# Substitutions in an antibody Fv against a CENP-V/GFA domain

The binder covered a surface of the CENP-V/GFA domain-containing protein from Mesorhizobium made of a long loop near the C-terminus, short helical stretches and neighbouring strands. Charged, polar and hydrophobic side chains lay side by side there.

Target sequence: MRGRCLCGAIAFEVDGPAQACVVCHCESCRRQCSAPMTTYIGVLDGQWRWLGKPPKVFNSSPGVERTFCDCCGSPLSFRSKNMSGVMHFFAAAMAEPEKFAPTLHVAFEEKLPWLELADGLPTRFGPDYTKG

Starting antibody Fv: VH: EVQLQQSGAELVRPGSSVKISCKGSGYDFAKSIINWVKQRPGQGLEWIGQIDVRNDDTNYNGKFKGKATLTADKSSSTAYMQLSSLTSEDSAVYFCASWFAKNGTLAIFWGQGTSVTVSS VL: DIVLTQSPASLTVSLGQRATISCRASESLTFDGKNYLHWYQQKPGQPPKLLIYRASTLESGIPARFSGSGSRTDFTLTINPVEADDVATYYCQQYYTSHLTFGGGTKLEIK

Folding the sequences together gives this model.
């Protein structure tokens, strides 16, 4: 399965079935994507690779890397040393984003108050969604 | 004004069950997560589990799986915890705490506690 | 599960002095500059009361003599100056994971 930035200079590939997909309400993800919320998938190291041009990396805080395309600005992924061995790709960058339905909300305490979602999904406070 | 009112003290025999209630008012109970906490006399706080009132999703401390069962009733704004197969180790004060999102932060309100005494 | 170790288990201070309570986590509680740890005060016969949100943010209505600091695995609650009303047990609690855990508590007493 593949995803790409807007201009196509950067692409990535994920092997195997999709990992858990979440809706994230945290401020950091909202700022990275300039969006009221994001969706992302967690992918084990060894099950993903960059294709084409390598992404630019921004270290948003110690141990957190956020990637983007320096040609078009598209945000692509993030990873944290606290969740070692896992890359998080923004699910909207996938070629077939309809295949990555979220299963829960994380950082729900940071949800913008005017955003109303009727998906009935479970919610979690805080950042760690690896427990499912 | 946010309030959580718990049911009264319980004196019960070993091997029986008890059901504790936690009634919320003054906020949108249906959008909260209710946490349950155990405190034995002179001891610290121990997390039992939580229930997401929106969809009845539960998450338990493994130590309390099979001991505690969490439910909620949106229409009465009440959460429940049932404790089964009671022993003297279950004698404690049990708290409910409502966790809900408020202004980009996490608001937390506690019930007054329910004393459960298991005696033979 | 994330283990929280509080020290000391009990602390005796004089009125007007500084009290310092430590909470050490078995795993980092920091994600992207935010610390997923709360501090509570509990007086006998009462439920816990939230003092400090996200390690360092003072909860509304809590006196400014309470403060919190720290990051990653090491967190500190400071009471300065200590007043008679502060006799209580203090707990840290993490919500970095959905399996919540509390520290063992620190009992504060006044000489």
């Amino acid at each position: 399965m593949r995803g790409r930035c807007l201009c196509g200079a950067i692409a990535f590939e994920v092997d195997g079935p999709a990992q858990a997909c979440v809706v994230c309400h945290c401020e950091s993800c909202r700022r990275q994507c300039s969006a009221p919320m994001t969706t992302y998938i967690g992918v084990l190291d060894g099950q993903w690779r960059w294709l084409g041009k390598p992404p630019k990396v921004f270290n948003s805080s110690p141990g957190v890397e956020r990637t983007f395309c320096d040609c078009c600005g598209s945000p692509l992924s993030f990873r944290s040393k606290n969740m070692s061995g896992v890359m998080h790709f923004f699910a909207a960058a996938m070629a077939e984003p309809e295949k990555f339905a979220p299963t829960l909300h994380v950082a729900f305490e940071e949800k913008l108050p005017w955003l109303e979602l009727a998906d009935g999904l479970p919610t979690r406070f805080g950042p760690d969604y690896t427990k499912g | 004004e946010v309030q959580l009112q718990q049911s009264g003290a319980e004196l019960v025999r070993p091997g029986s069950s008890v059901k504790i209630s936690c009634k919320g008012s003054g906020y949108d109970f249906a959008k909260s997560i209710i946490n349950w906490v155990k405190q034995r006399p002179g001891q610290g706080l121990e997390w039992i589990g939580q229930i997401d009132v929106r969809n009845d999703d539960t998450n338990y401390n493994g130590k309390f799986k099979g001991k505690a069962t969490l439910t909620a009733d949106k229409s009465s704004s009440t959460a429940y915890m049932q404790l089964s197969s009671l022993t003297s180790e279950d004698s404690a004060v049990y708290f409910c705490a409502s966790w809900f999102a408020k202004n980009g932060t996490l608001a937390i309100f506690w019930g007054q506690g329910t004393s459960v005494t298991v005696s033979s | 599960d994330i283990v929280l170790t509080q020290s000391p288990a009990s602390l005796t201070v004089s009125l007007g002095q500084r009290a310092t309570i430590s909470c050490r986590a078995s795993e980092s509680l920091t994600f992207d500059g935010k610390n997923y740890l709360h501090w509570y005060q509990q007086k006998p016969g009462q439920p816990p009361k939230l003092l400090i949100y996200r390690a360092s943010t003072l909860e509304s209505g809590i006196p400014a003599r309470f403060s919190g600091s720290g990051s990653r695995t090491d967190f500190t609650l400071t009471i300065n100056p200590v007043e008679a009303d502060d006799v209580a047990t203090y707990y840290c609690q993490q919500y970095y994971t959905s399996h919540l855990t509390f520290g063992g508590g620190t009992k504060l007493e006044i000489k």

All structures and outcomes described here were computed, and none was measured in an experiment. Numbering is sequential along each chain. Binder residues are marked heavy or light, and all others belong to the target. Each variant was made from the best design so far and compared with it.

## Heavy R54→K + heavy G104→Q

This pair was predicted to improve binding and was kept. Heavy 54 stayed at the fringe of the interface near T123, while heavy Q104 reached beyond E109 and E110 to graze R30, K111 and L112. Glutamine may suit this charged patch, but such faint contacts did not clearly explain the gain.

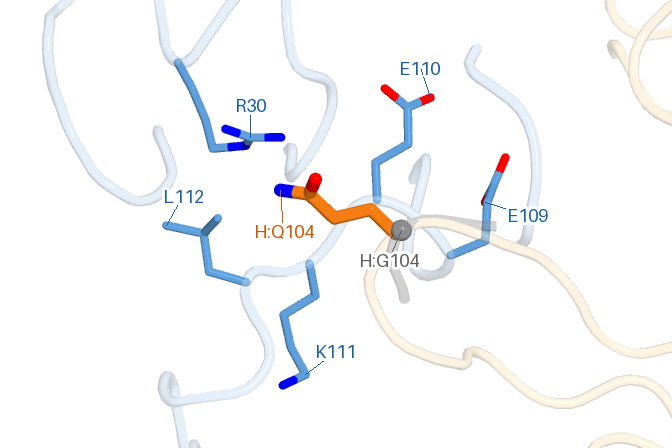
Heavy G104→Q near target R30 and E109 to L112, with the old side chain gray, the new one orange and target residues blue. Throughout, dashed lines are the polar contacts of just the one model drawn; only those that persist from model to model count as bonds in the text.

## Light T97→A

Predicted affinity was about the same, so threonine stayed. Alanine kept the packing against K131 and lost that against D128, which gained a hydrogen bond from light Y96, perhaps in compensation.

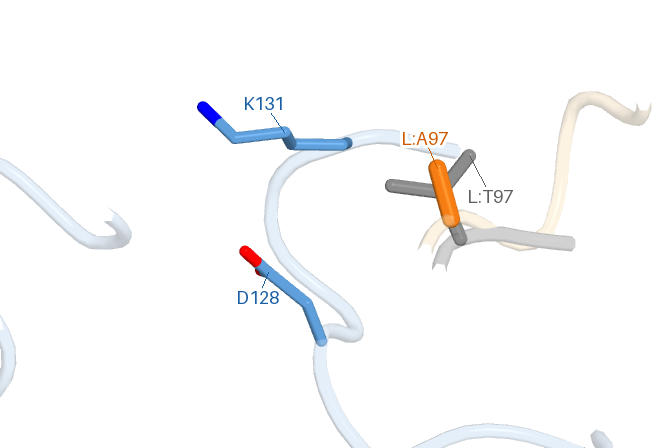
Light T97→A beside target D128 and K131.

## Heavy D57→Q + light F31→Y + light D32→P

The variant was expected to be a weaker binder and was dropped. Heavy Q57 lost the salt bridge to R124. Light P32 lost the one to R66, along with side-chain hydrogen bonds to target S28, S60 and S61. Removing these carboxylates probably outweighed the new packing of light Y31 against S80 and M83.

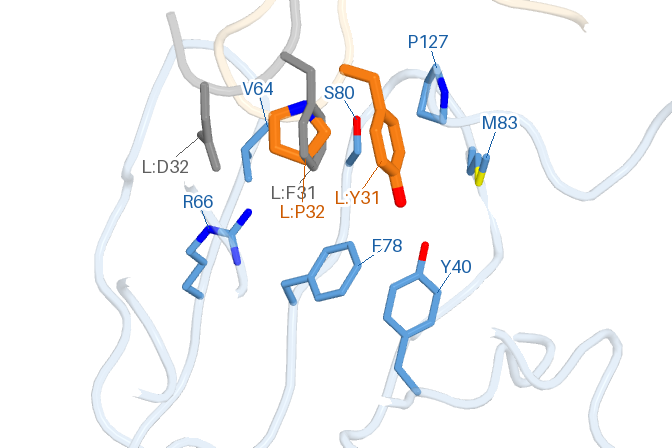
Light F31→Y + light D32→P among target V64, R66, F78, S80 and M83.

## Heavy L106→N + light D32→S + light T97→R

By the model, this variant was far less likely to bind, and it was discarded. Heavy L106 had rested against E109 and F125, light D32 had paired with R66, and light T97 had touched D128 and K131. The variant could not be placed reliably on the target, so its contacts were unknown.

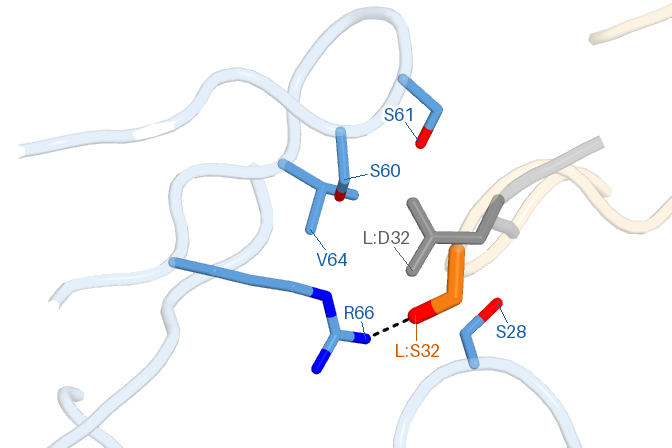
Light D32→S with target S28, S60, S61 and R66.

## Heavy I33→N + heavy W99→F + heavy F100→M

Predicted affinity was higher, and all three were carried forward. Heavy N33 and heavy F99 lay against F125 as their predecessors had, while heavy 100 still only brushed it. Elsewhere, light K34 gained a salt bridge to E110 and light R54 lost its bridges to E109 and E110. The fit around F125 may have improved, but no single substitution could be credited.

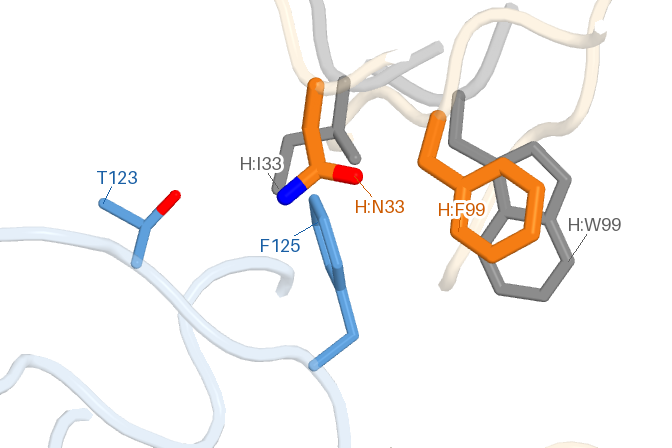
Heavy I33→N + heavy W99→F beside target T123 and F125.

## Heavy N59→E + light Y36→F

Together these were expected to hurt, and neither was kept. Heavy E59 turned a packing contact with R124 into a salt bridge. Light F36 still met G126 and P127 but lacked the hydroxyl that had bonded to E110, a loss that may have outweighed the new charge pair.

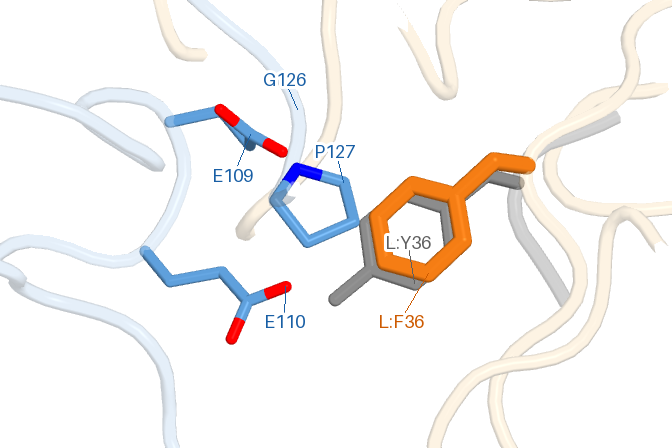
Light Y36→F near target E110, G126 and P127.

## Light E27→R + light D32→L + light K34→E

This set was predicted to impair binding severely and was rejected. The original side chains had all formed salt bridges: light E27 with K131, light D32 with R66, and light K34 with target E27 and E110. These disappeared, and light E34 sat near the like charge of target E27. Disrupted charge matching was the likely cause.

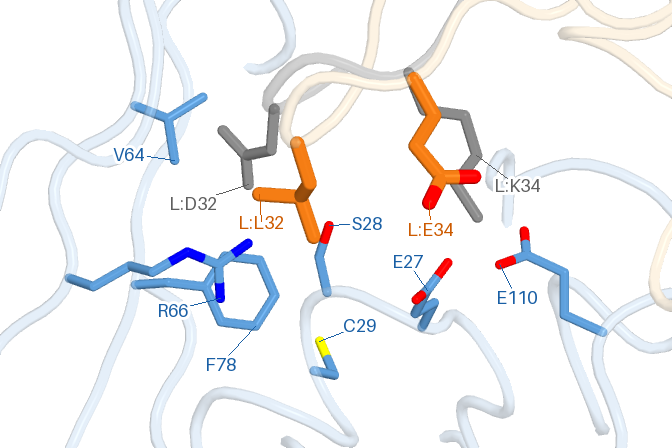
Light D32→L + light K34→E near target E27, R66 and E110, with the old binder laid onto the new pose.

## Heavy F99→G + light Y36→F + light Y95→L

Predicted affinity was much lower, so the variant was set aside. Glycine removed the ring that had met F125, light F36 again lost the hydrogen bond to E110, and light L95 no longer leaned on E109. The smaller side chains probably left the interface underfilled.

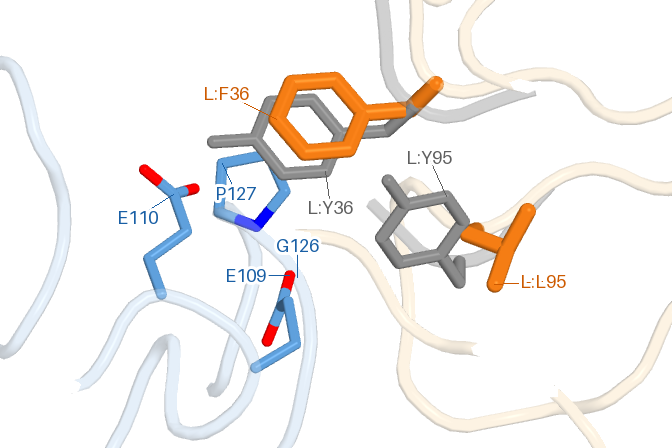
Light Y36→F + light Y95→L with target E109, E110, G126 and P127.

## Heavy N55→S + light D32→P + light Y95→R

A much weaker binder was expected, and nothing was retained. Heavy S55 traded a hydrogen bond to the G120 backbone for contact with P122, and light R95 gave up the packing against E109. Light P32 remained beside the target serines, but proline could not replace the side-chain hydrogen bonds or the salt bridge to R66.

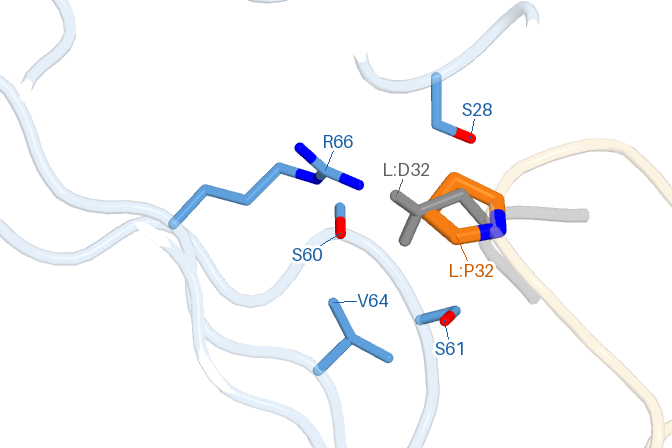
Light D32→P among target S28, S60, S61 and R66.

## Heavy F99→L

The substitution left predicted affinity essentially unchanged and was not adopted. Leucine sat against F125 as phenylalanine had, suggesting that hydrophobic bulk sufficed here without an aromatic ring.

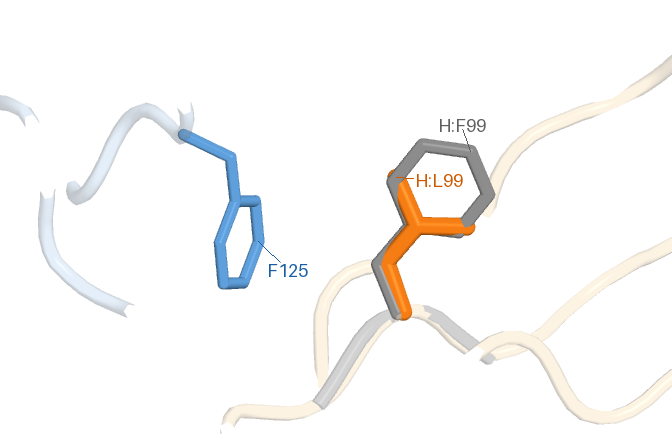
Heavy F99→L beside target F125.

## Heavy T105→H + light F31→T + light K34→E

The model made this variant far less likely to bind, and it was dropped. Heavy T105 had only grazed E109, whereas light F31 had nestled against V64, F78 and P127, and light K34 had paired with target E27 and E110. No dependable bound structure emerged, so lost packing and charge repulsion remained only plausible explanations.

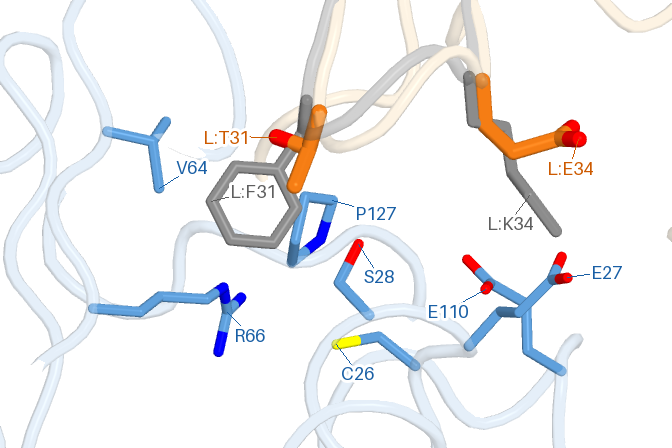
Light F31→T + light K34→E near target E27, V64, E110 and P127, with the variant laid onto the earlier design's pose.

## Light E27→S + light S28→L + light Y95→R

These were expected to hurt greatly and were discarded. Light S27 lost the salt bridge to K131, while light L28 preserved a backbone hydrogen bond to N82. Light R95 replaced packing against E109 with a salt bridge, but light K34 lost its bridge to E110. The new charge pair apparently did not repay the losses.

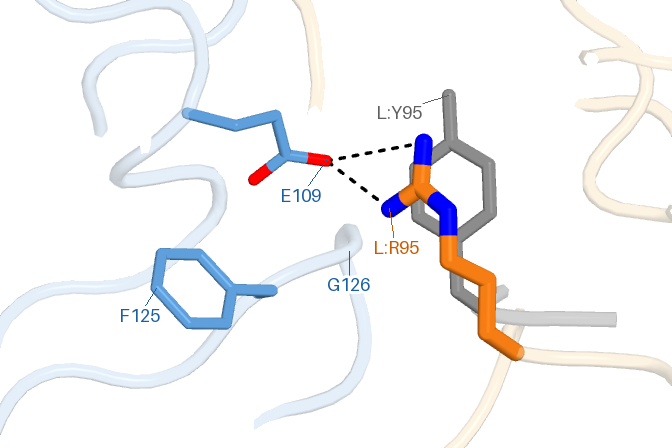
Light Y95→R near target E109, F125 and G126.

## Light F31→L

This variant was expected to be a stronger binder and became the best design so far. Leucine held on to V64 and P127 and exchanged contact with F78 for target S28. As the only substitution, it accounted for the gain, perhaps because a branched hydrophobic side chain fitted better than a flat ring.

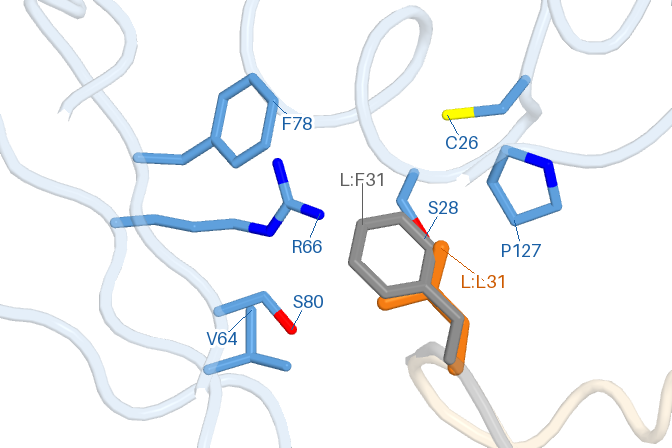
Light F31→L among target S28, V64, F78 and P127.

## Heavy L106→I + light L31→Q + light Y96→H

Predicted affinity was far lower, and the set was rejected. Heavy I106 kept contact with F125 and added E109. Light Q31 lost its packing against target S28 and V64, and light H96 lost the hydrogen bond to N82. Polar glutamine may have been a poor match for the largely hydrophobic patch.

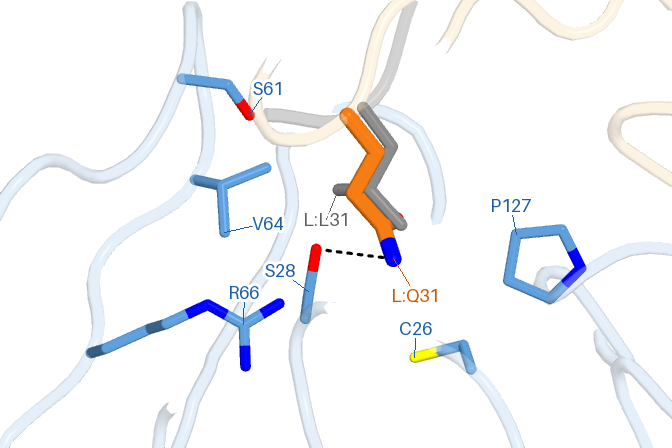
Light L31→Q near target S28, V64 and P127.

## Heavy D52→T + heavy T105→I + light S28→A

The combination was predicted to impair binding sharply and was not kept. Heavy D52 had hydrogen-bonded to both the side chain and backbone of T123. Threonine did neither, and heavy Q50 also lost its bond there. The other substituted positions kept their contacts, making heavy 52 the likeliest cause, although light K34 also lost its bridge to E110.

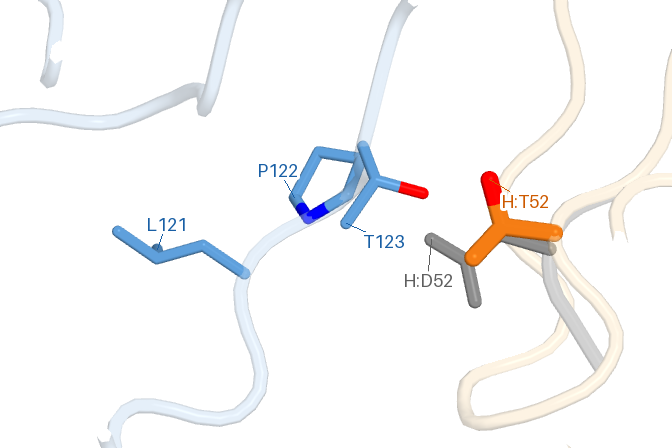
Heavy D52→T beside target L121, P122 and T123.

## Light L100→I

By the model, this variant was about as likely to bind, so leucine remained. Neither side chain made lasting contact with the target, which probably explained the indifference.

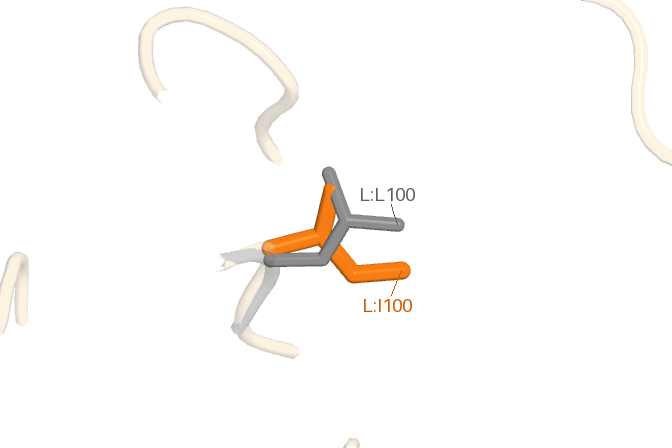
Light L100→I, with no target residue close enough to be drawn.

## Heavy T105→Y + light T97→W

The pair was expected to give a much weaker binder and was dropped. Heavy 105 still only skimmed E109, while light W97 left D128 and K131 for N82. Heavy Q50 and light D32 lost hydrogen bonds to the backbones of T123 and S61, respectively, so the bulky rings may have shifted the wider interface.

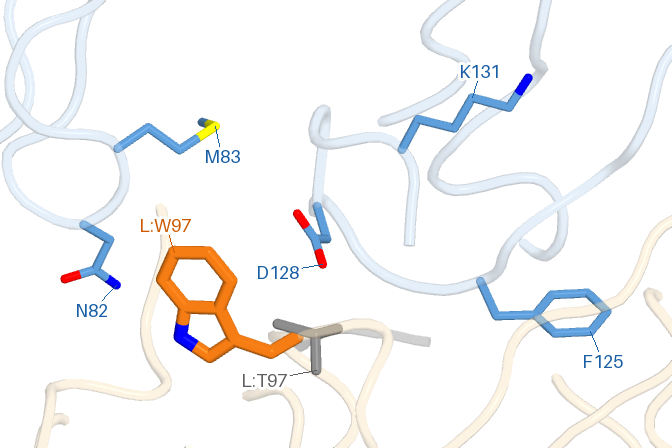
Light T97→W near target N82, D128 and K131.

## The final design and the target's preferences

The best design overall carried heavy I33→N + heavy R54→K + heavy W99→F + heavy F100→M + heavy G104→Q + light F31→L. Its predicted affinity was far higher than that of the starting design, and its interface was modelled with confidence.

Final sequences: VH: EVQLQQSGAELVRPGSSVKISCKGSGYDFAKSNINWVKQRPGQGLEWIGQIDVKNDDTNYNGKFKGKATLTADKSSSTAYMQLSSLTSEDSAVYFCASFMAKNQTLAIFWGQGTSVTVSS VL: DIVLTQSPASLTVSLGQRATISCRASESLTLDGKNYLHWYQQKPGQPPKLLIYRASTLESGIPARFSGSGSRTDFTLTINPVEADDVATYYCQQYYTSHLTFGGGTKLEIK

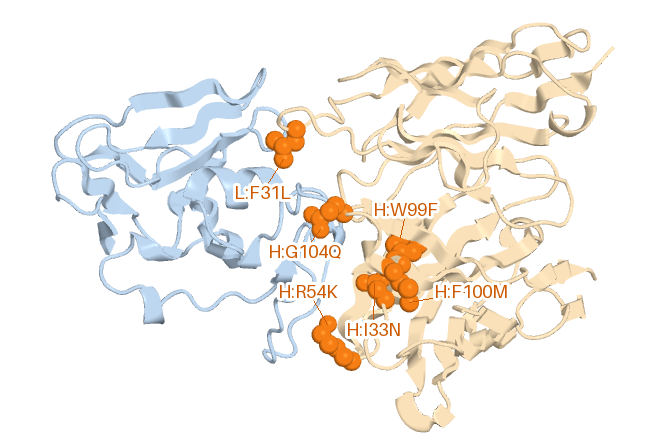
The whole final complex, with the target pale blue, the binder pale orange and the side chains that differ from the start as orange spheres.

Along the target's long loop, the predictions favored aspartate at heavy 52 to bond with T123 and at heavy 57 to pair with R124. Against F125 they favored hydrophobic side chains: phenylalanine or leucine at heavy 99, and leucine at heavy 106.

On the light chain, they favored leucine at light 31 against V64 and P127, aspartate at light 32 for R66 and the nearby serines, and lysine at light 34 for target E27 and E110. Tyrosines at light 36, 95 and 96 served E110, E109 and N82, respectively. Apart from the single substitutions at light 31 and heavy 99, these preferences were inferred from grouped changes.

The predictions argued against removing or reversing paired charges, stripping away the packing around F125, and placing large rings at heavy 105 and light 97 together. A new salt bridge did not rescue variants that also gave up established contacts.